# Binding a strand edge and helix on an Lrp/AsnC regulator

An exposed β-strand offers backbone hydrogen bonds, while the helix beside it mixes hydrophobic side chains with polar and charged ones. A binder at this site must complement both surfaces at once. The target is an Lrp/AsnC family transcriptional regulator from Actinomycetes, and the design is a 68-residue minibinder. All structures and binding effects here are computed rather than measured.

Target: MDDIDRRILHELSRNARASLERLAEISGLAASSVKRRMARLEESGVIRGYAVQLDRRRLGLGLQALIGVFAAAGTTREALTALLEDQEEIVRAWTTAGSADALALIHARDSDHLEQIILRLQRTPGVVHTRTQILLSELVSRGG

Starting binder: MSLREQAHEFLKQELYFAAIDALNELLRQRSPDKRNLIGAIDVRRRPDGGKTIKFYNWRGQQVFEFEV

The two are predicted to dock like this:
Amino acid sequence: MDDIDRRILHELSRNARASLERLAEISGLAASSVKRRMARLEESGVIRGYAVQLDRRRLGLGLQALIGVFAAAGTTREALTALLEDQEEIVRAWTTAGSADALALIHARDSDHLEQIILRLQRTPGVVHTRTQILLSELVSRGG
Amino acid sequence: MSLREQAHEFLKQELYFAAIDALNELLRQRSPDKRNLIGAIDVRRRPDGGKTIKFYNWRGQQVFEFEV
């Protein structure tokens, strides 16, 4: 990946709807060359896809939390992933090097909804322990 | 019934945020510092089927612990 690719990716990270003409302008290349570079970046997985950025508070999802999930001994990564994928309120989740087996980012409508999510996780076979940290204001938001 | 006892009764009913509200009222009576209010809840299921519930303030300090 060269400096031209980095310029294209930088512009796309600020405006994923940037035209080929705009990208050609910032890179100094013909539009066909930009298109070919974008295809390579997509095929290689450097560009994983395109998605909208949403203000979830305006969608009625005004409460954010991080939930640490502690699974029973012997729980496989596949089982943990499946358990977390069943929770539609989980936006992102990670395995961690820390004490929790997974850390999940939750978007909920309100405290009653968050309570329901916590209870559902606690009642899920294989979940022994949860630790929930309520998040206040989002200070920085960048894609990925 | 004290605010702590009310919170304990809410926890027996799995009403975690009602318990938080009661405990925060208690904490406000002790200090105006909002960082002393509850910002995290830890719920662990015990082998006997009960739960151990811990509350942490915004400074990361454990401020309450209950068994239900």

The binder's first strand, including positions 39 to 45, pairs with target residues 128 to 134. Its second helix and the preceding loop face the target helix. Residues numbered above 100 always belong to the target, and the others to the binder. Each variant is compared with its parent, the best design so far.

## E to M at position 14

In the loop, E14 lies against L119 and forms a salt bridge with R123. With methionine, predicted binding is reduced. The variant yields no reliable bound model, so the lost charge pairing is only a possible cause.

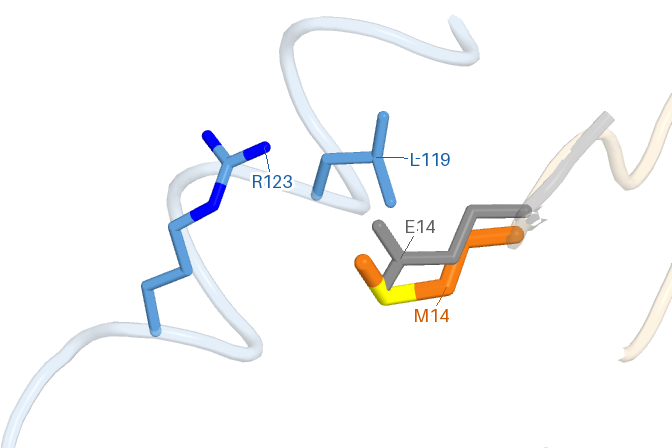
E to M at position 14 near target L119 and R123, with the old side chain gray, the new one orange and target residues blue. Here and below, any dashes link polar atoms that lie close in one sampled model; a bond that most other predictions lack is treated as absent in the text.

## F to I at position 17

F17, on the second helix, contacts S111, L114, E115 and I134. Isoleucine makes a poorer predicted binder. Its placement on the target is uncertain, but a short, branched side chain may fail to span the target's helix and strand.

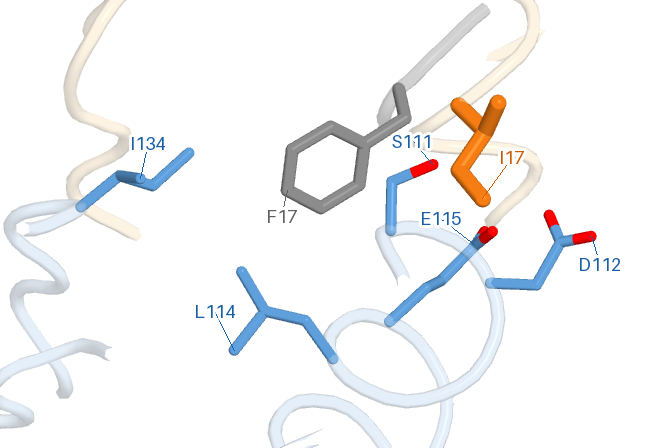
F to I at position 17, with target S111, D112, L114, E115 and I134.

## R to K at position 45

R45 hydrogen-bonds to the backbones of Q122 and V127, and both touches and pairs with V128. Lysine is predicted to boost binding greatly. It keeps these interactions and also rests against Q122, while F17 gains a backbone hydrogen bond to E115 and W58 loses contact with I134. The compact amine may fit among the backbone carbonyls better than arginine's broad tip. This variant becomes the parent.

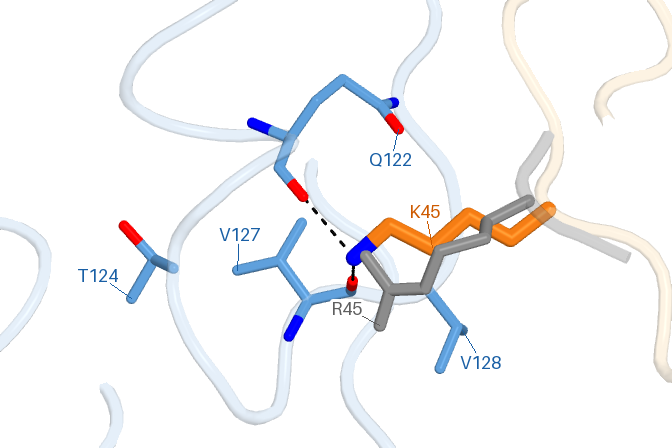
R to K at position 45, with target Q122, T124, V127 and V128.

## R to I at position 44

R44 leans on H129 from the pairing strand. The predicted effect of isoleucine is positive, and the change is kept. I44 still touches H129, K45 gains packing against V127, and D42 loses its hydrogen bond to H129. Because β-branched residues favor strands, isoleucine may steady this segment.

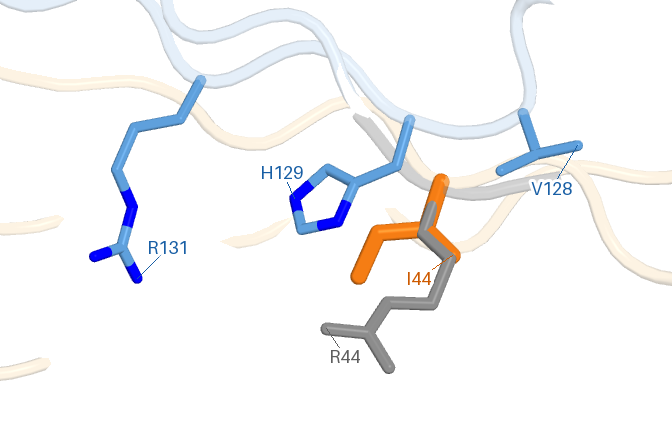
R to I at position 44, with target V128, H129 and R131.

## I to V at position 41

Midway along the strand, I41 pairs its backbone with T132. Valine is expected to reduce affinity sharply. The pairing survives, but Y16 loses contact with I118. The smaller side chain may loosen nearby packing, though the contacts do not explain so large an effect.

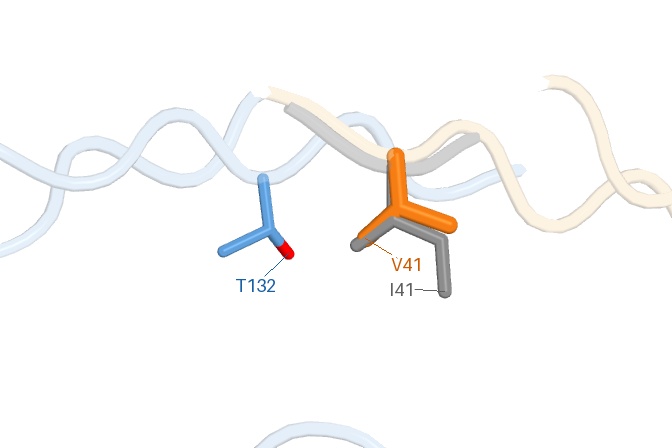
I to V at position 41, with target T132.

## L to R at position 15 and I to F at position 41

Loop residue L15 only grazes E115, and I41 pairs with T132. Predicted binding is improved, and both changes pass into the parent. R15 remains peripheral, whereas F41 adds packing against I118 and T132. D42 regains its hydrogen bond to H129, and Y16 loses I118. The ring plausibly fills space between the target's helix and strand, but neither change is tested alone.

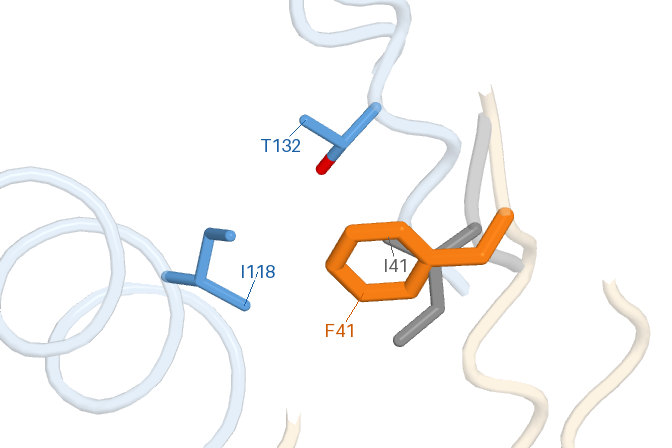
I to F at position 41, with target I118 and T132.

## Y to W at position 16 and F to Y at position 17

Both helix residues hydrogen-bond to E115 through their backbones. Y16 also touches L119, while F17 contacts S111, L114, E115, I118 and I134. Together the changes are predicted to diminish binding. W16 adds packing against E115 and I118, but Y17 misses I118 and the E14 salt bridge to R123 disappears. The larger rings may shift the helix, and either could be responsible.

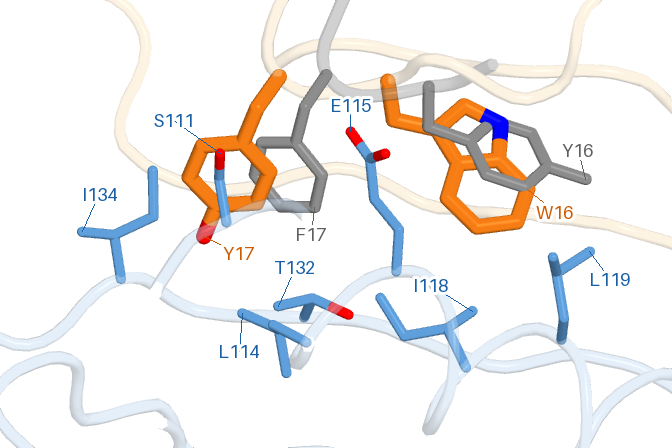
Y to W at position 16 and F to Y at position 17, with target residues including E115, I118, L119 and I134.

## V to H at position 43

Strand residue V43 touches Q122, and its backbone hydrogen-bonds to Q122 and T130. Histidine has a negative predicted effect. All these interactions persist, and Y16 adds packing against E115, so the contacts give no clear reason. A polar ring may suit this spot less well than an aliphatic group.

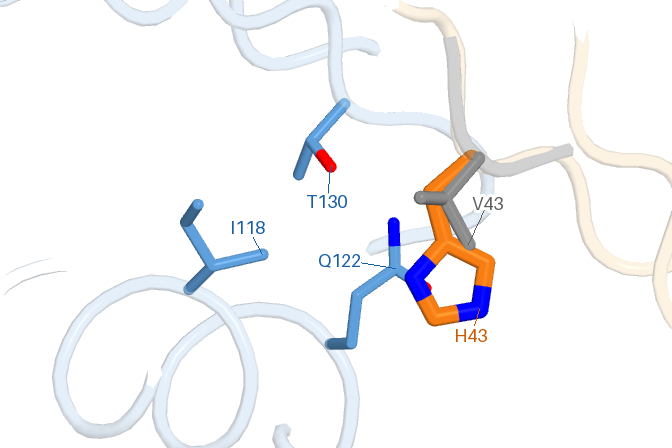
V to H at position 43, with target I118, Q122 and T130.

## E to A at position 14 and I to N at position 44

E14 engages L119 and R123, and I44 rests on H129. This variant is a poorer predicted binder. A14 merely brushes E115 and L119, while N44 keeps H129. D42 loses its hydrogen bond to H129 and K45 its packing against V127, although Y16 and K51 gain contacts with Q122. Lost loop contacts, a less stable strand or both could account for the result.

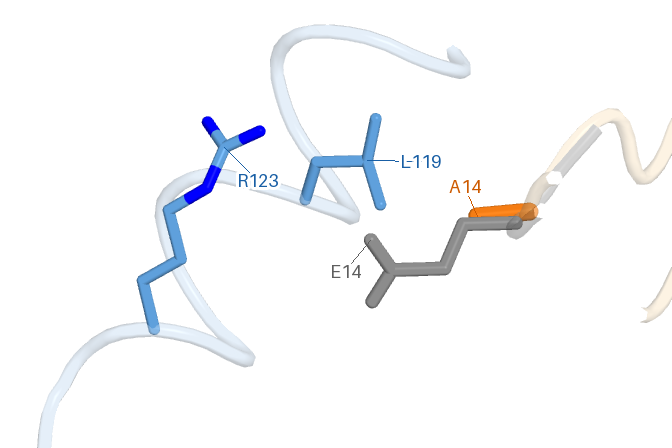
E to A at position 14, with target L119 and R123.

## E to Y at position 14

The parent's E14 touches L119 and pairs its charge with R123. With tyrosine, predicted binding is essentially unchanged, and E14 stays. Y14 keeps the L119 contact, and Y16 reaches I118. Aromatic packing may offset the missing salt bridge.

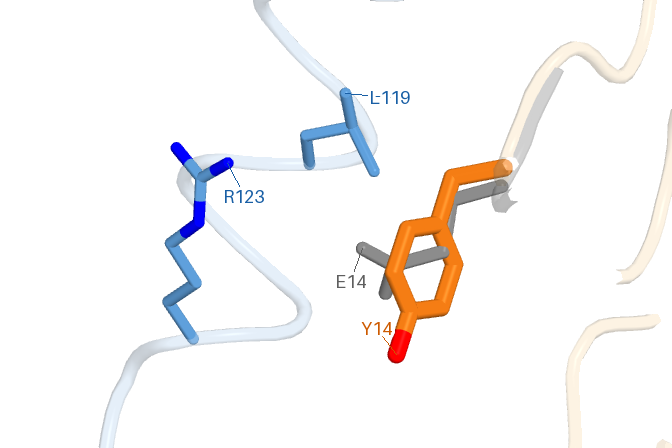
E to Y at position 14, with target L119 and R123.

## E to F at position 14

Phenylalanine replaces the same glutamate beside L119 and R123. The predicted effect is neutral, so the parent stands. F14 lies against L119, and Y16 again meets I118. The salt bridge thus seems dispensable when a ring takes its place. Flexible methionine, tried in an earlier parent, apparently does not compensate in this way.

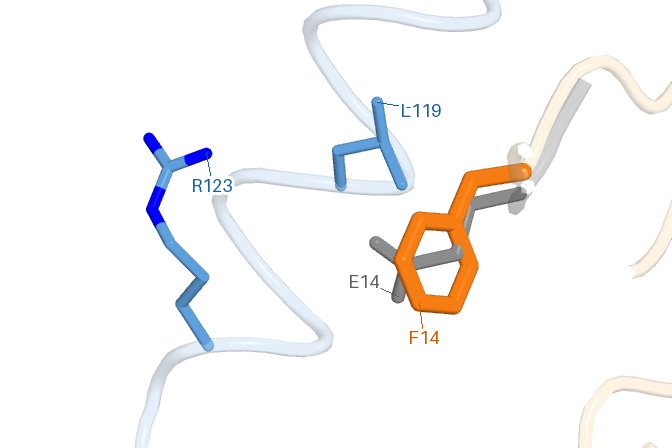
E to F at position 14, with target L119 and R123.

## G to F at position 39

At one end of the paired segment, G39 hydrogen-bonds to the backbone of I134. Phenylalanine leaves predicted binding about the same and is not kept. It preserves the pairing and reaches L136, a contact perhaps too peripheral to matter.

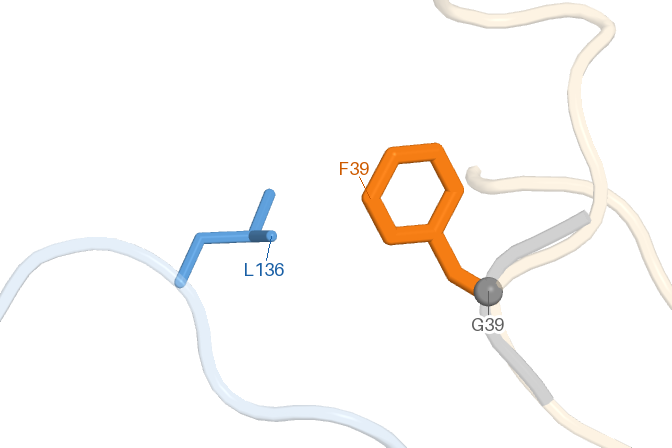
G to F at position 39, with target L136.

## V to L at position 43

V43 sits against Q122 and pairs with T130. Leucine gives a comparable predicted binder, and valine remains. L43 makes the same contacts, although F41 loses I118. The position appears to tolerate a somewhat larger aliphatic side chain.

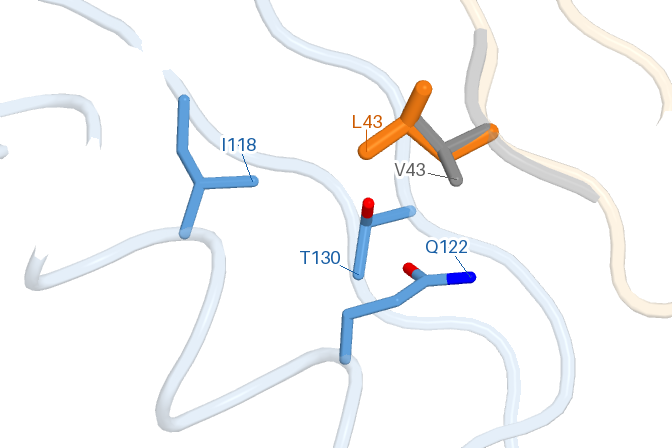
V to L at position 43, with target I118, Q122 and T130.

## F to P at position 17

F17 spans S111, L114, E115, I118 and I134, with a backbone hydrogen bond to E115. Proline is expected to reduce affinity. It touches only S111 and E115, and Y16 trades L119 for I118. Proline lacks both an aromatic surface and a backbone NH, which likely explains the lost packing and hydrogen bond.

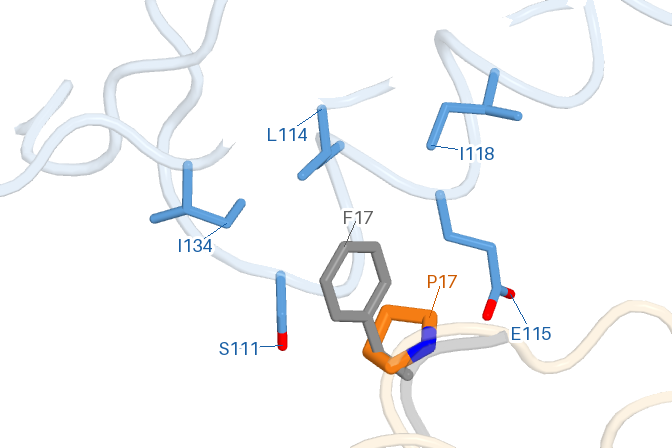
F to P at position 17, with target S111, L114, E115, I118 and I134.

## F to L at position 17

The F17 ring reaches from the target helix across to I134. Predicted binding is reduced with leucine. L17 retains S111, L114 and E115, including the hydrogen bond, but loses I118 and I134, while Y16 picks up I118. Hydrophobicity without the ring's reach seems insufficient.

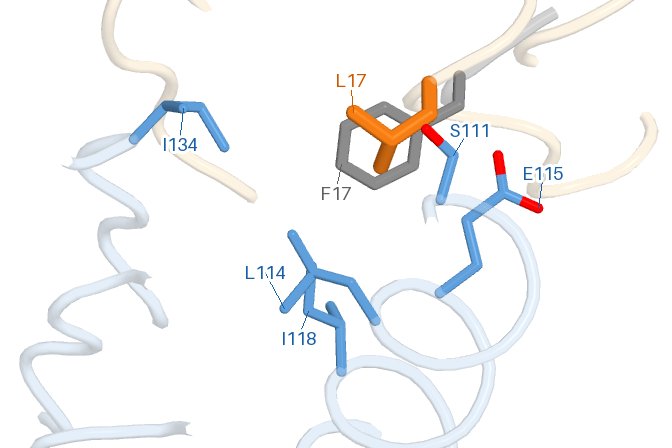
F to L at position 17, with target S111, L114, E115, I118 and I134.

## K to E at position 34

K34 occupies a loop with no consistent target contact. Reversing its charge has little predicted effect, and lysine stays. E34 makes no lasting contact either, probably explaining the indifference.

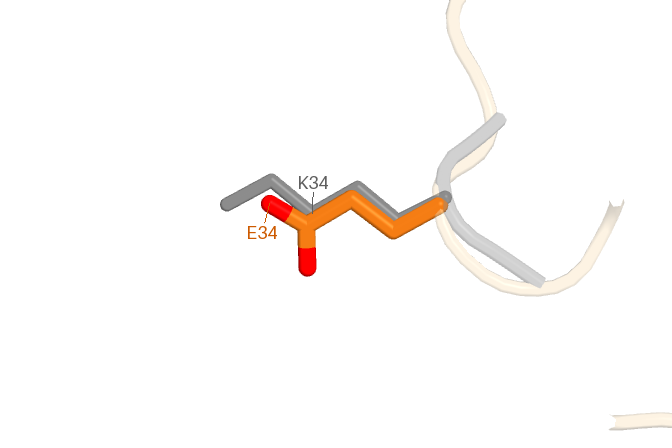
K to E at position 34, with no target residue close enough to draw.

## F to Y at position 41

F41 lies against I118 and T132 and pairs with the latter's backbone. Tyrosine is predicted to diminish binding. It keeps both T132 interactions but loses I118. Since the L43 variant loses that contact without penalty, the cost may instead come from placing a hydroxyl in nonpolar surroundings.

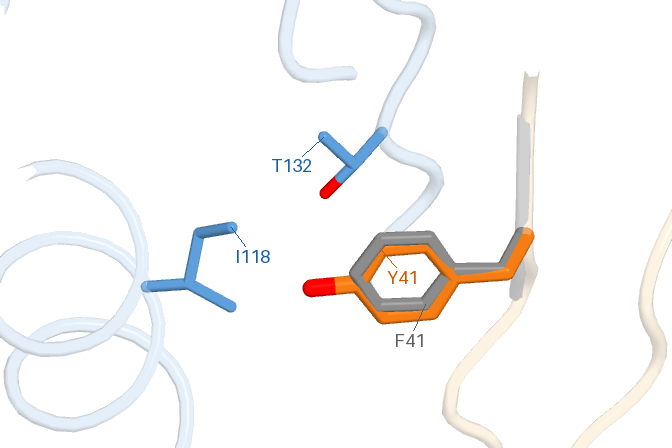
F to Y at position 41, with target I118 and T132.

## What this target wants from a binder

The best design carries R15, F41, I44 and K45, and is a far better predicted binder than the start, with a confidently modelled interface.

Final binder: MSLREQAHEFLKQERYFAAIDALNELLRQRSPDKRNLIGAFDVIKRPDGGKTIKFYNWRGQQVFEFEV

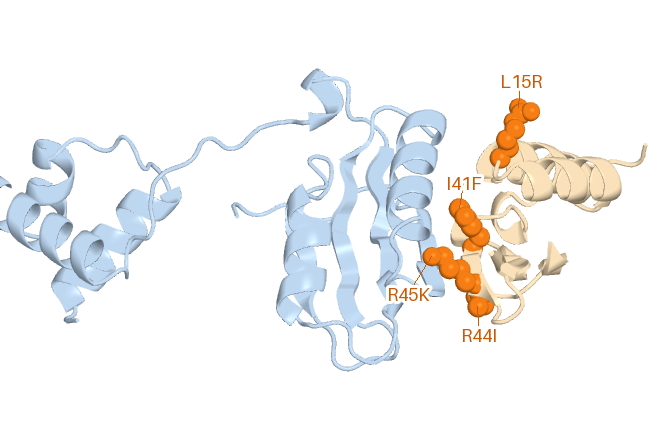
The final complex, with the target pale blue, the binder pale orange and side chains that differ from the start as orange spheres.

The predictions favor a strand that pairs with target V128, T130, T132 and I134, supported by phenylalanines at binder positions 17 and 41 that converge on I118. Along that strand, they prefer lysine to arginine at 45, isoleucine to arginine at 44, and valine or leucine at 43. Position 14 accepts either glutamate, which pairs with R123, or an aromatic ring against L119. D42 engages H129 and R131, but no alternatives are tested.

The predictions disfavor smaller, nonaromatic residues at 17, valine or tyrosine at 41, histidine at 43 and methionine at 14. Neither a ring at 39 nor a charge reversal at 34 brings a predicted gain.